# Designing a minibinder for fructose PTS transporter subunit IIB

The binder covers a largely helical surface on fructose PTS transporter subunit IIB, a hydrophobic patch with polar and charged residues around its rim. Structures and shifts in binding here all come from computation, not from measurement.

Target sequence: MKIAAVSACTIGIAHTYLAQQKLEDAAKASGDSIKVETQGTIGIENALTQHDIEDADVVLLAVDIKIANESRFAGKKVVKVSTDTAIKSPRKLLSKLHEIVNK

Starting binder, 68 residues: SRELERLFIRFFRAFRRGESVEKIIRYFKENGVSLDDAIEMFRIMVENGGVSLREIKEFARAIAKVYP

The predicted pose of the binder on its target:
């Protein structure tokens, strides 16, 4: 499964990067492909390209705030969760994505 | 708590001496620091400054590895 993801938290950047790392580790363990864009006070890093979005089976928004350029996900399957969910339950979250994609 | 604050100070000193971030985080887990407490300590460290973006990413990686 190919996942295009965004991680963005409120004040501070700790949750943003921790969520990114937890999601990347969980995807590696499950054999899934993931690219995680981060949005924070320093701007956007690891930005999803149009190709990344088009090629993705599902879009995951691990976000606590409104993110930049959300309209680019129009027409995709989008799942939205908090950064806390991605940090604490990354494997369960990926299992849910598999269910959604494989329906 | 006062015990958690004491561990944090000890952690920060070890970090400044160049000790492995992963080793320090494992010490936290071995001393009963929950994932919630580790996240809160990490958030406080970032908010108080004195750490680079590279160091912040190292901490995130270590927490993710130690608390799977």

The patch consists of target I13, A14, Y17 and L18, bordered by Q21 and K22. The binder meets it with its third and fourth helices, adding salt bridges from D36 to target K88 and from K57 to target E45. Every swap is in the binder, and each variant is built from and compared with the incumbent, the best design so far.

## The hydrophobic patch and its rim

We begin with I39->R/F42->L/L53->D/I63->K. I39 and I63 rest on target L18, F42 on A14, and L53 on Y17 and I42. The predicted binding outlook is negative. The variant has no reliable placement on the target, plausibly because three hydrophobic contacts now carry charges that are costly to bury. The starting design stays.

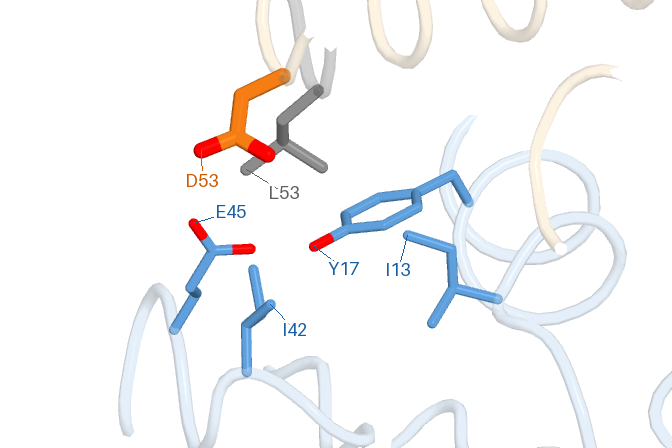
L53->D, overlaid on the earlier design's pose near target I13, Y17, I42 and E45, with the old side chain gray, the new one orange and target residues blue. These views use one predicted model apiece and draw its polar contacts as dashes; a bond that most other predictions lack is treated as absent in the text.

In N31->Q/E40->D/R43->Q, only R43 starts near the target, grazing A14. The computed annotation is affinity-enhancing. Q43 lies against A14 and hydrogen-bonds to its backbone, while Q31 and D40 make no lasting contact. A neutral amide suits exposed backbone, so Q43 is the likeliest contributor, though it is not tested alone. All three swaps carry forward.

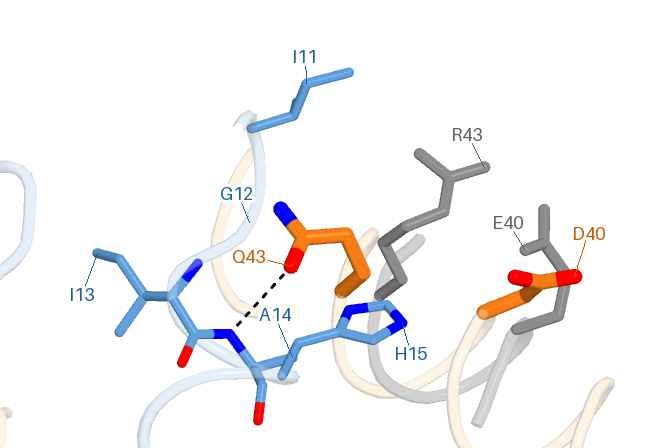
R43->Q and E40->D beside the target stretch from I11 to H15.

R61->N/Y67->N alters the rim, where R61 leans on target Q21 and Y67 makes a backbone hydrogen bond with K22. This variant is predicted to be a much weaker binder than the incumbent. No dependable pose emerges. Asparagine may be too short to cover the rim as the larger residues do.

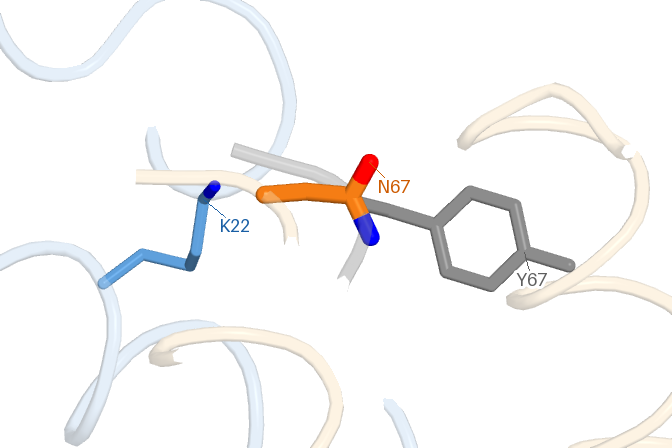
Y67->N with target K22.

## Helix 3 and the surface around A14

Next is E3->F/V46->I/I63->V. E3 has no stable target contact, V46 touches I13, and I63 touches L18. In silico, affinity is on par with the incumbent's. I46 reaches A14 as well as I13, V63 keeps L18, and F3 stays out of the interface. The added contact brings no net gain, and the swaps are dropped.

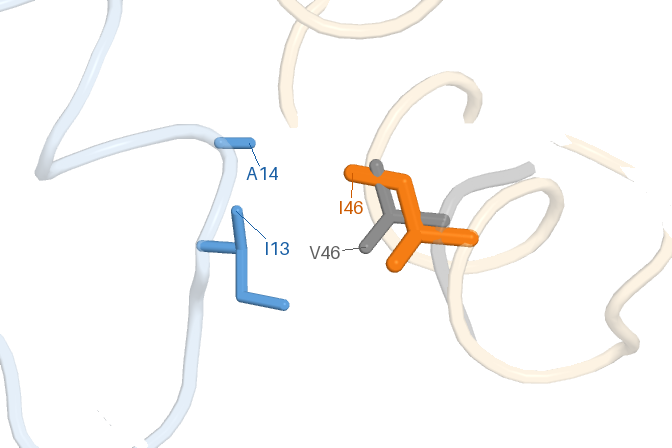
V46->I with target I13 and A14.

V46->I/V51->L/E58->Q/I63->V repeats the swaps facing target I13 and L18, now with two at positions that lack steady contact. If we introduce these, the prediction is tighter binding. I46 again spans I13 and A14, and V63 holds L18. Compared with the previous variant, the difference lies in adding L51 and Q58 or omitting F3. None of these engages the target, so contacts leave the gain unexplained. This becomes the incumbent.

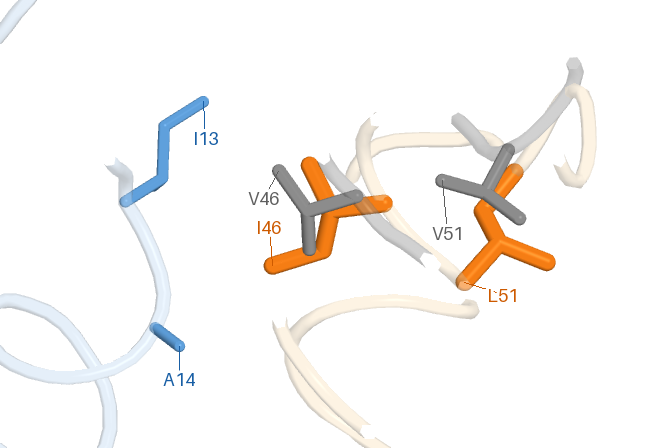
V46->I and V51->L, with target I13 and A14.

R10->E/F42->W/S52->N changes one interface residue, F42, which sits on target A14. Toward the target, the variant is modelled as neither stronger nor weaker. The larger tryptophan ring extends to L18, while E10 and N52 form no regular contacts. There appears to be room for the ring, but the incumbent stays.

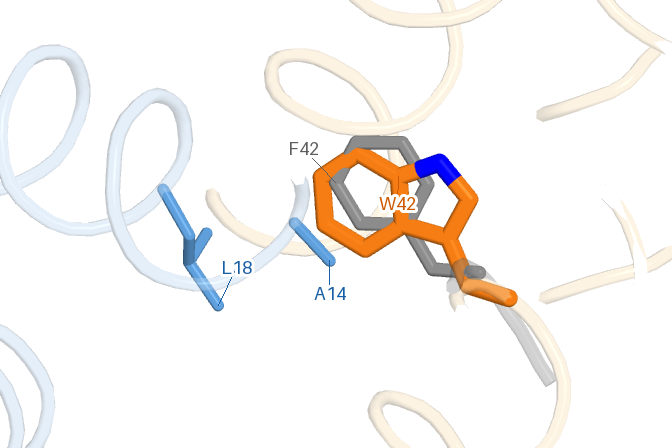
F42->W with target A14 and L18.

Now take I39->L/Q43->M/I56->Y/Y67->H. I39 meets target L18, I56 meets Y17, and Y67 has its backbone bond with K22. In the incumbent, Q43 lies against G12 and A14 and hydrogen-bonds to the backbone of I13 and A14. The computed outlook is strongly negative, with no trustworthy pose. Methionine cannot replace the amide's hydrogen bonds, and tyrosine may crowd position 56, though the four swaps cannot be separated.

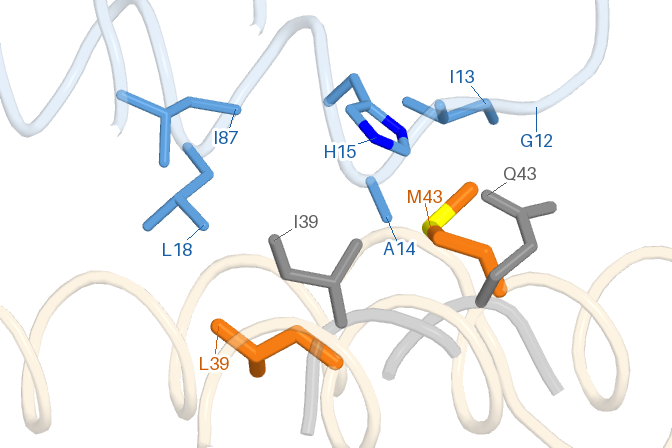
Q43->M and I39->L, overlaid on the earlier design's pose, with target G12 to H15, L18 and I87.

F42->L/L53->F exchanges an aromatic for a leucine over target A14, and does the reverse against Y17 and I42. The predicted annotation is sharply affinity-reducing. The binder finds no convincing position. Both sites remain hydrophobic, which suggests that shape matters: leucine may underfill the space above A14, or phenylalanine may fit poorly beside Y17.

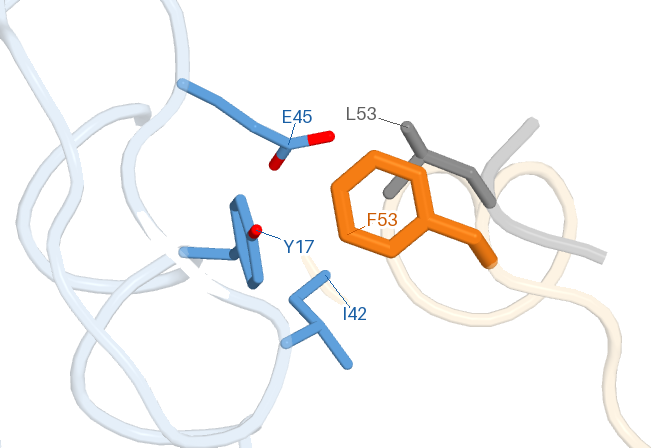
L53->F with target Y17, I42 and E45.

E19->Y/F42->W pairs a loop position outside the interface with the ring over target A14. This variant's modelled binding is no different from the incumbent's. W42 again adds L18, and Y19 finds no partner. Broader contact evidently need not bring a gain, and neither swap is kept.

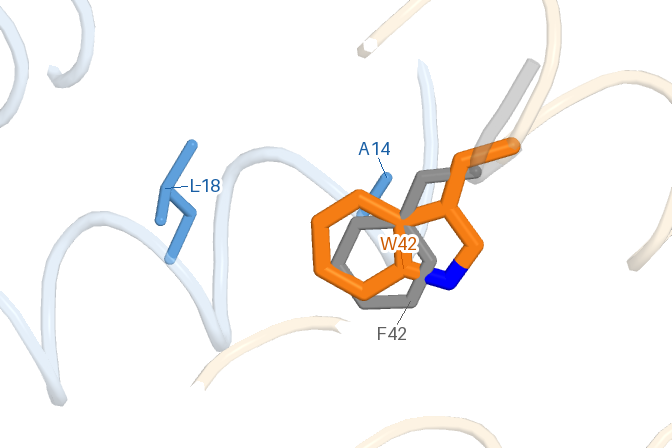
F42->W against target A14 and L18.

F11->M/E30->R/F42->W combines the swap over target A14 with two in helices 1 and 2, where neither old residue engages the target. In silico, affinity improves over the incumbent. W42 covers A14 and L18 as before, and M11 and R30 remain outside the interface. Since both earlier W42 variants come out level, its partners here may matter, perhaps through the binder's own fold. All three are adopted.

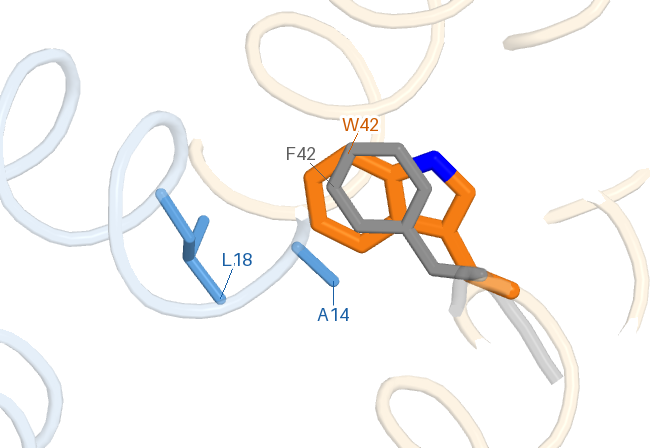
F42->W alongside target A14 and L18.

## Behind the interface and along helix 4

I9->R/V21->A changes two residues in helices 1 and 2, neither in steady contact with the target. If we introduce the pair, we can expect tighter binding. The new residues make no such contact either, so the interface offers no explanation. Arginine and alanine both favor helices more than the branched residues they replace, which might steady the fold. The pair carries forward.

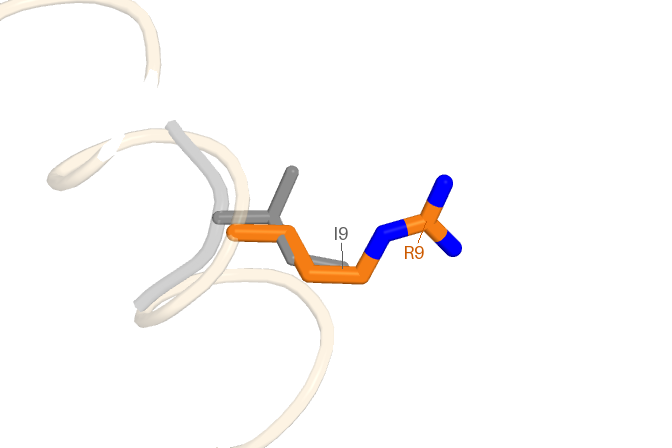
I9->R, with no target residue close enough to be drawn.

Q43->E/R61->H/A64->Q involves the amide bonded to the backbone of target I13 and A14, the arginine on Q21, and the alanine tucked against Q21 and K22. Built from the incumbent, it is predicted to be by far the weaker binder. Its pose is uncertain. Glutamate keeps glutamine's shape but adds a charge and loses the hydrogen-bond donor, while Q64 may be too large for its slot.

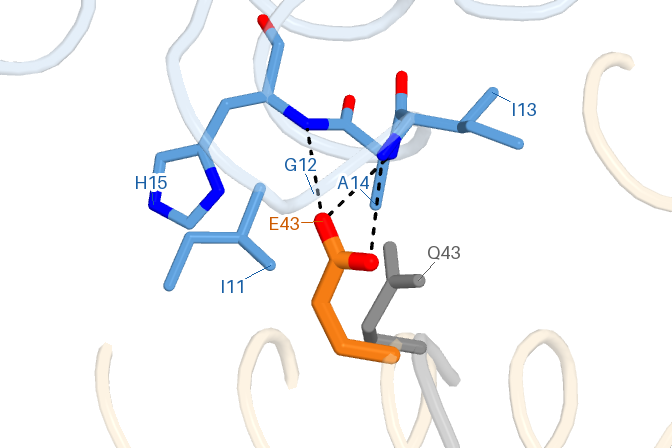
Q43->E beside target I11 through H15.

I56->L/K57->E/A64->L falls entirely in helix 4. I56 touches target I13 and Y17, K57 lies along Y17, and A64 faces Q21 and K22. The modelled outlook is very negative, and no credible complex results. E57 may be repelled by target E45, the lysine's partner in the starting design. L64, like Q64, could push the helix away from the rim.

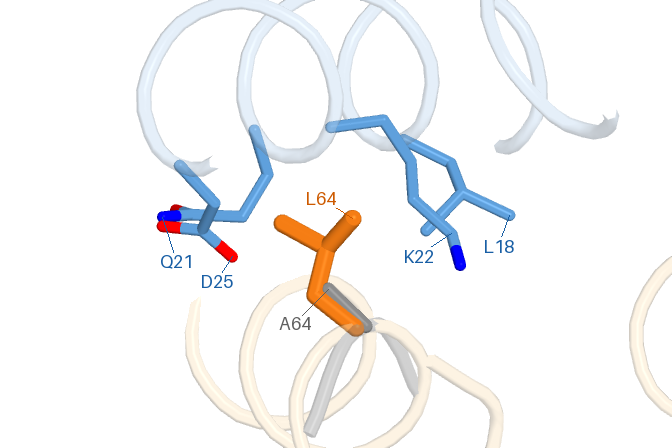
A64->L, overlaid on the earlier design's pose, with target L18, Q21, K22 and D25.

## Where helices 3 and 4 meet the patch

In W42->Y/I46->F/V63->M, the outgoing W42 covers target A14 and L18, I46 covers I13 and A14, and V63 touches L18. The computed annotation is affinity-reducing. Y42 retains only A14, F46 retains only I13, and M63 still meets L18. Thinner coverage of the patch is a reasonable suspect, although earlier variants show that these extra contacts do not guarantee a gain. The incumbent holds.

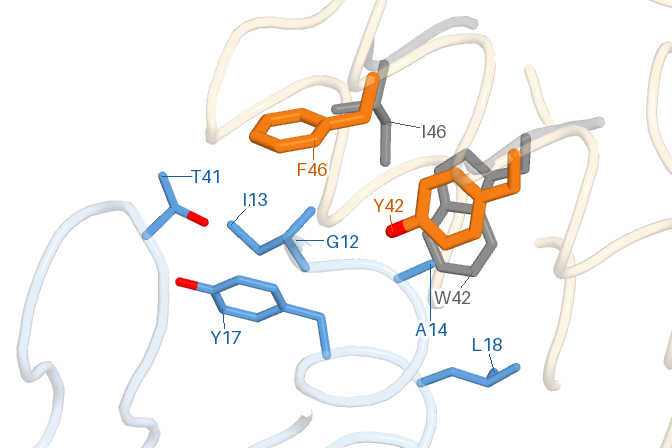
W42->Y and I46->F, with target I13, A14, Y17 and L18 among the residues drawn.

W42->I/Q43->W/I46->Y/K57->N replaces the three residues clustered on target A14, including the backbone-bonding glutamine, plus the lysine on Y17. This variant is expected to bind far more weakly than the incumbent. It cannot be placed with confidence. Removing the ring at 42 while adding rings at 43 and 46 probably spoils the fit, and the Q43 amide is lost too.

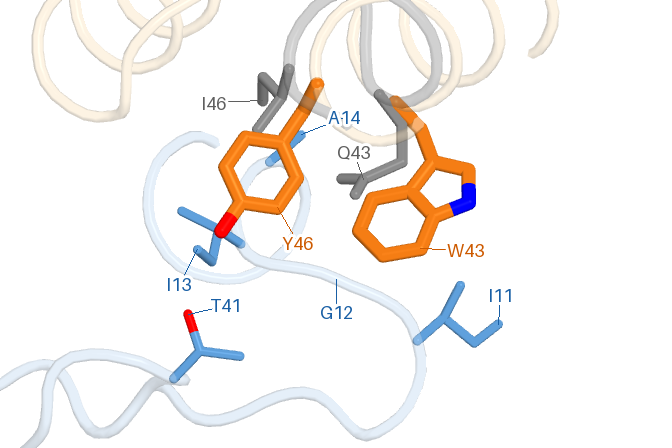
Q43->W and I46->Y, with target I11 to A14 and T41.

K57->R/R61->I/V63->E/P68->K runs toward the binder's C terminus. The old residues touch target Y17, Q21 and L18 respectively, with P68 just brushing K22. In silico, affinity declines steeply, and the binding geometry is unresolved. Glutamate facing the hydrophobic L18 is a likely liability, echoing the earlier lysine at 63. The conservative K57->R cannot be judged in this company.

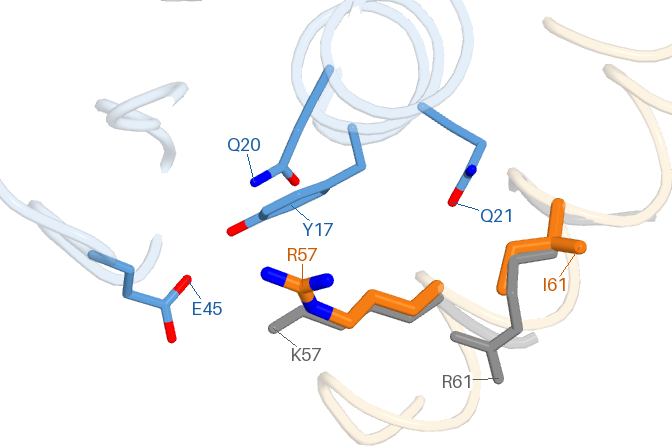
K57->R and R61->I, with target Y17, Q20, Q21 and E45.

M41->L/M45->L changes two helix 3 methionines that have no persistent target contact. If we introduce both, computed binding becomes tighter. The leucines also stay off the target, so any benefit is presumably indirect. Being less flexible than methionine, they may firm up the helix that presents W42, Q43 and I46. Both are kept.

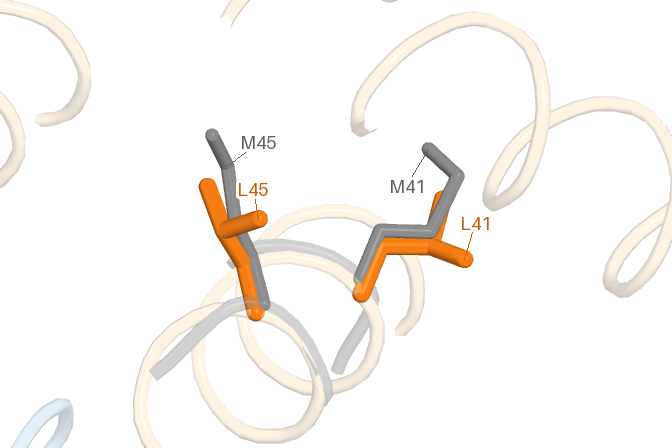
M41->L and M45->L, with no target residue near enough to be drawn.

I39->N/W42->I/Q43->N/R61->Q alters I39 on target L18, W42 on A14 and L18, Q43 at the I13 and A14 backbone, and R61 on Q21. Against the incumbent, it is modelled as much the weaker binder, without a well-defined pose. N43 keeps an amide but may fall short of the backbone, while N39 and I42 probably cover L18 less well.

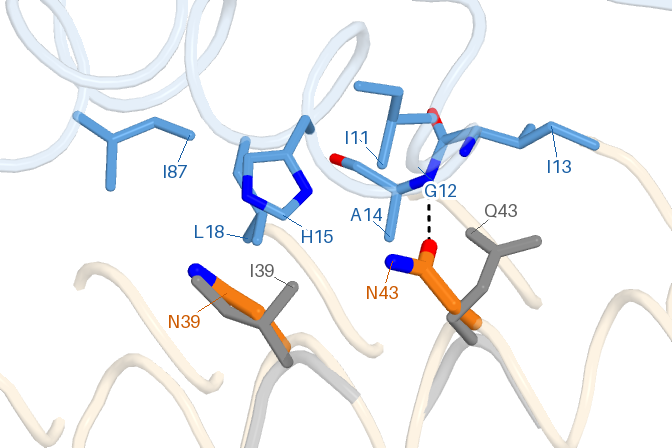
Q43->N and I39->N, with target I11 to H15, L18 and I87.

## What this surface wants

The best design overall is the incumbent that gained M41->L/M45->L. It is predicted to bind far better than the start, with a confidently modelled interface.

Final sequence: SRELERLFRRMFRAFRRGESAEKIIRYFKRQGVSLDDAIDLWQILIENGGLSLREIKQFARAVAKVYP

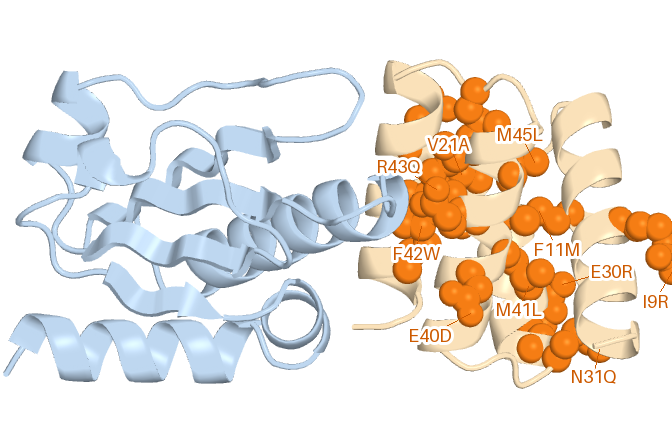
The final complex, with the target pale blue, the binder pale orange and side chains that differ from the start as orange spheres.

The predictions favor a close hydrophobic fit anchored by a polar side chain. On the binder's helix 3, that means I39 against target L18, phenylalanine or tryptophan at 42 over A14, and valine or isoleucine at 46 against I13. Q43 supplies hydrogen bonds to the backbone of I13 and A14. Every variant replacing this glutamine fares far worse, although each carries other swaps too.

On helix 4, the favored designs surround target Y17 with L53, I56, K57 and a small A60, and put valine or isoleucine at 63 against L18. At the rim, long R61 and small A64 meet Q21, while A64 and Y67 meet K22. D36 keeps its salt bridge to target K88, despite sitting near the like-charged D84. Positions behind the interface also deserve attention, since two predicted gains come entirely from swaps there.

The computed losses, all from combined swaps, argue against charged or polar residues facing target L18, aspartate or a ring at binder position 53, a non-aromatic residue at 42, rings at 46, shorter side chains at 61, and added bulk at 64.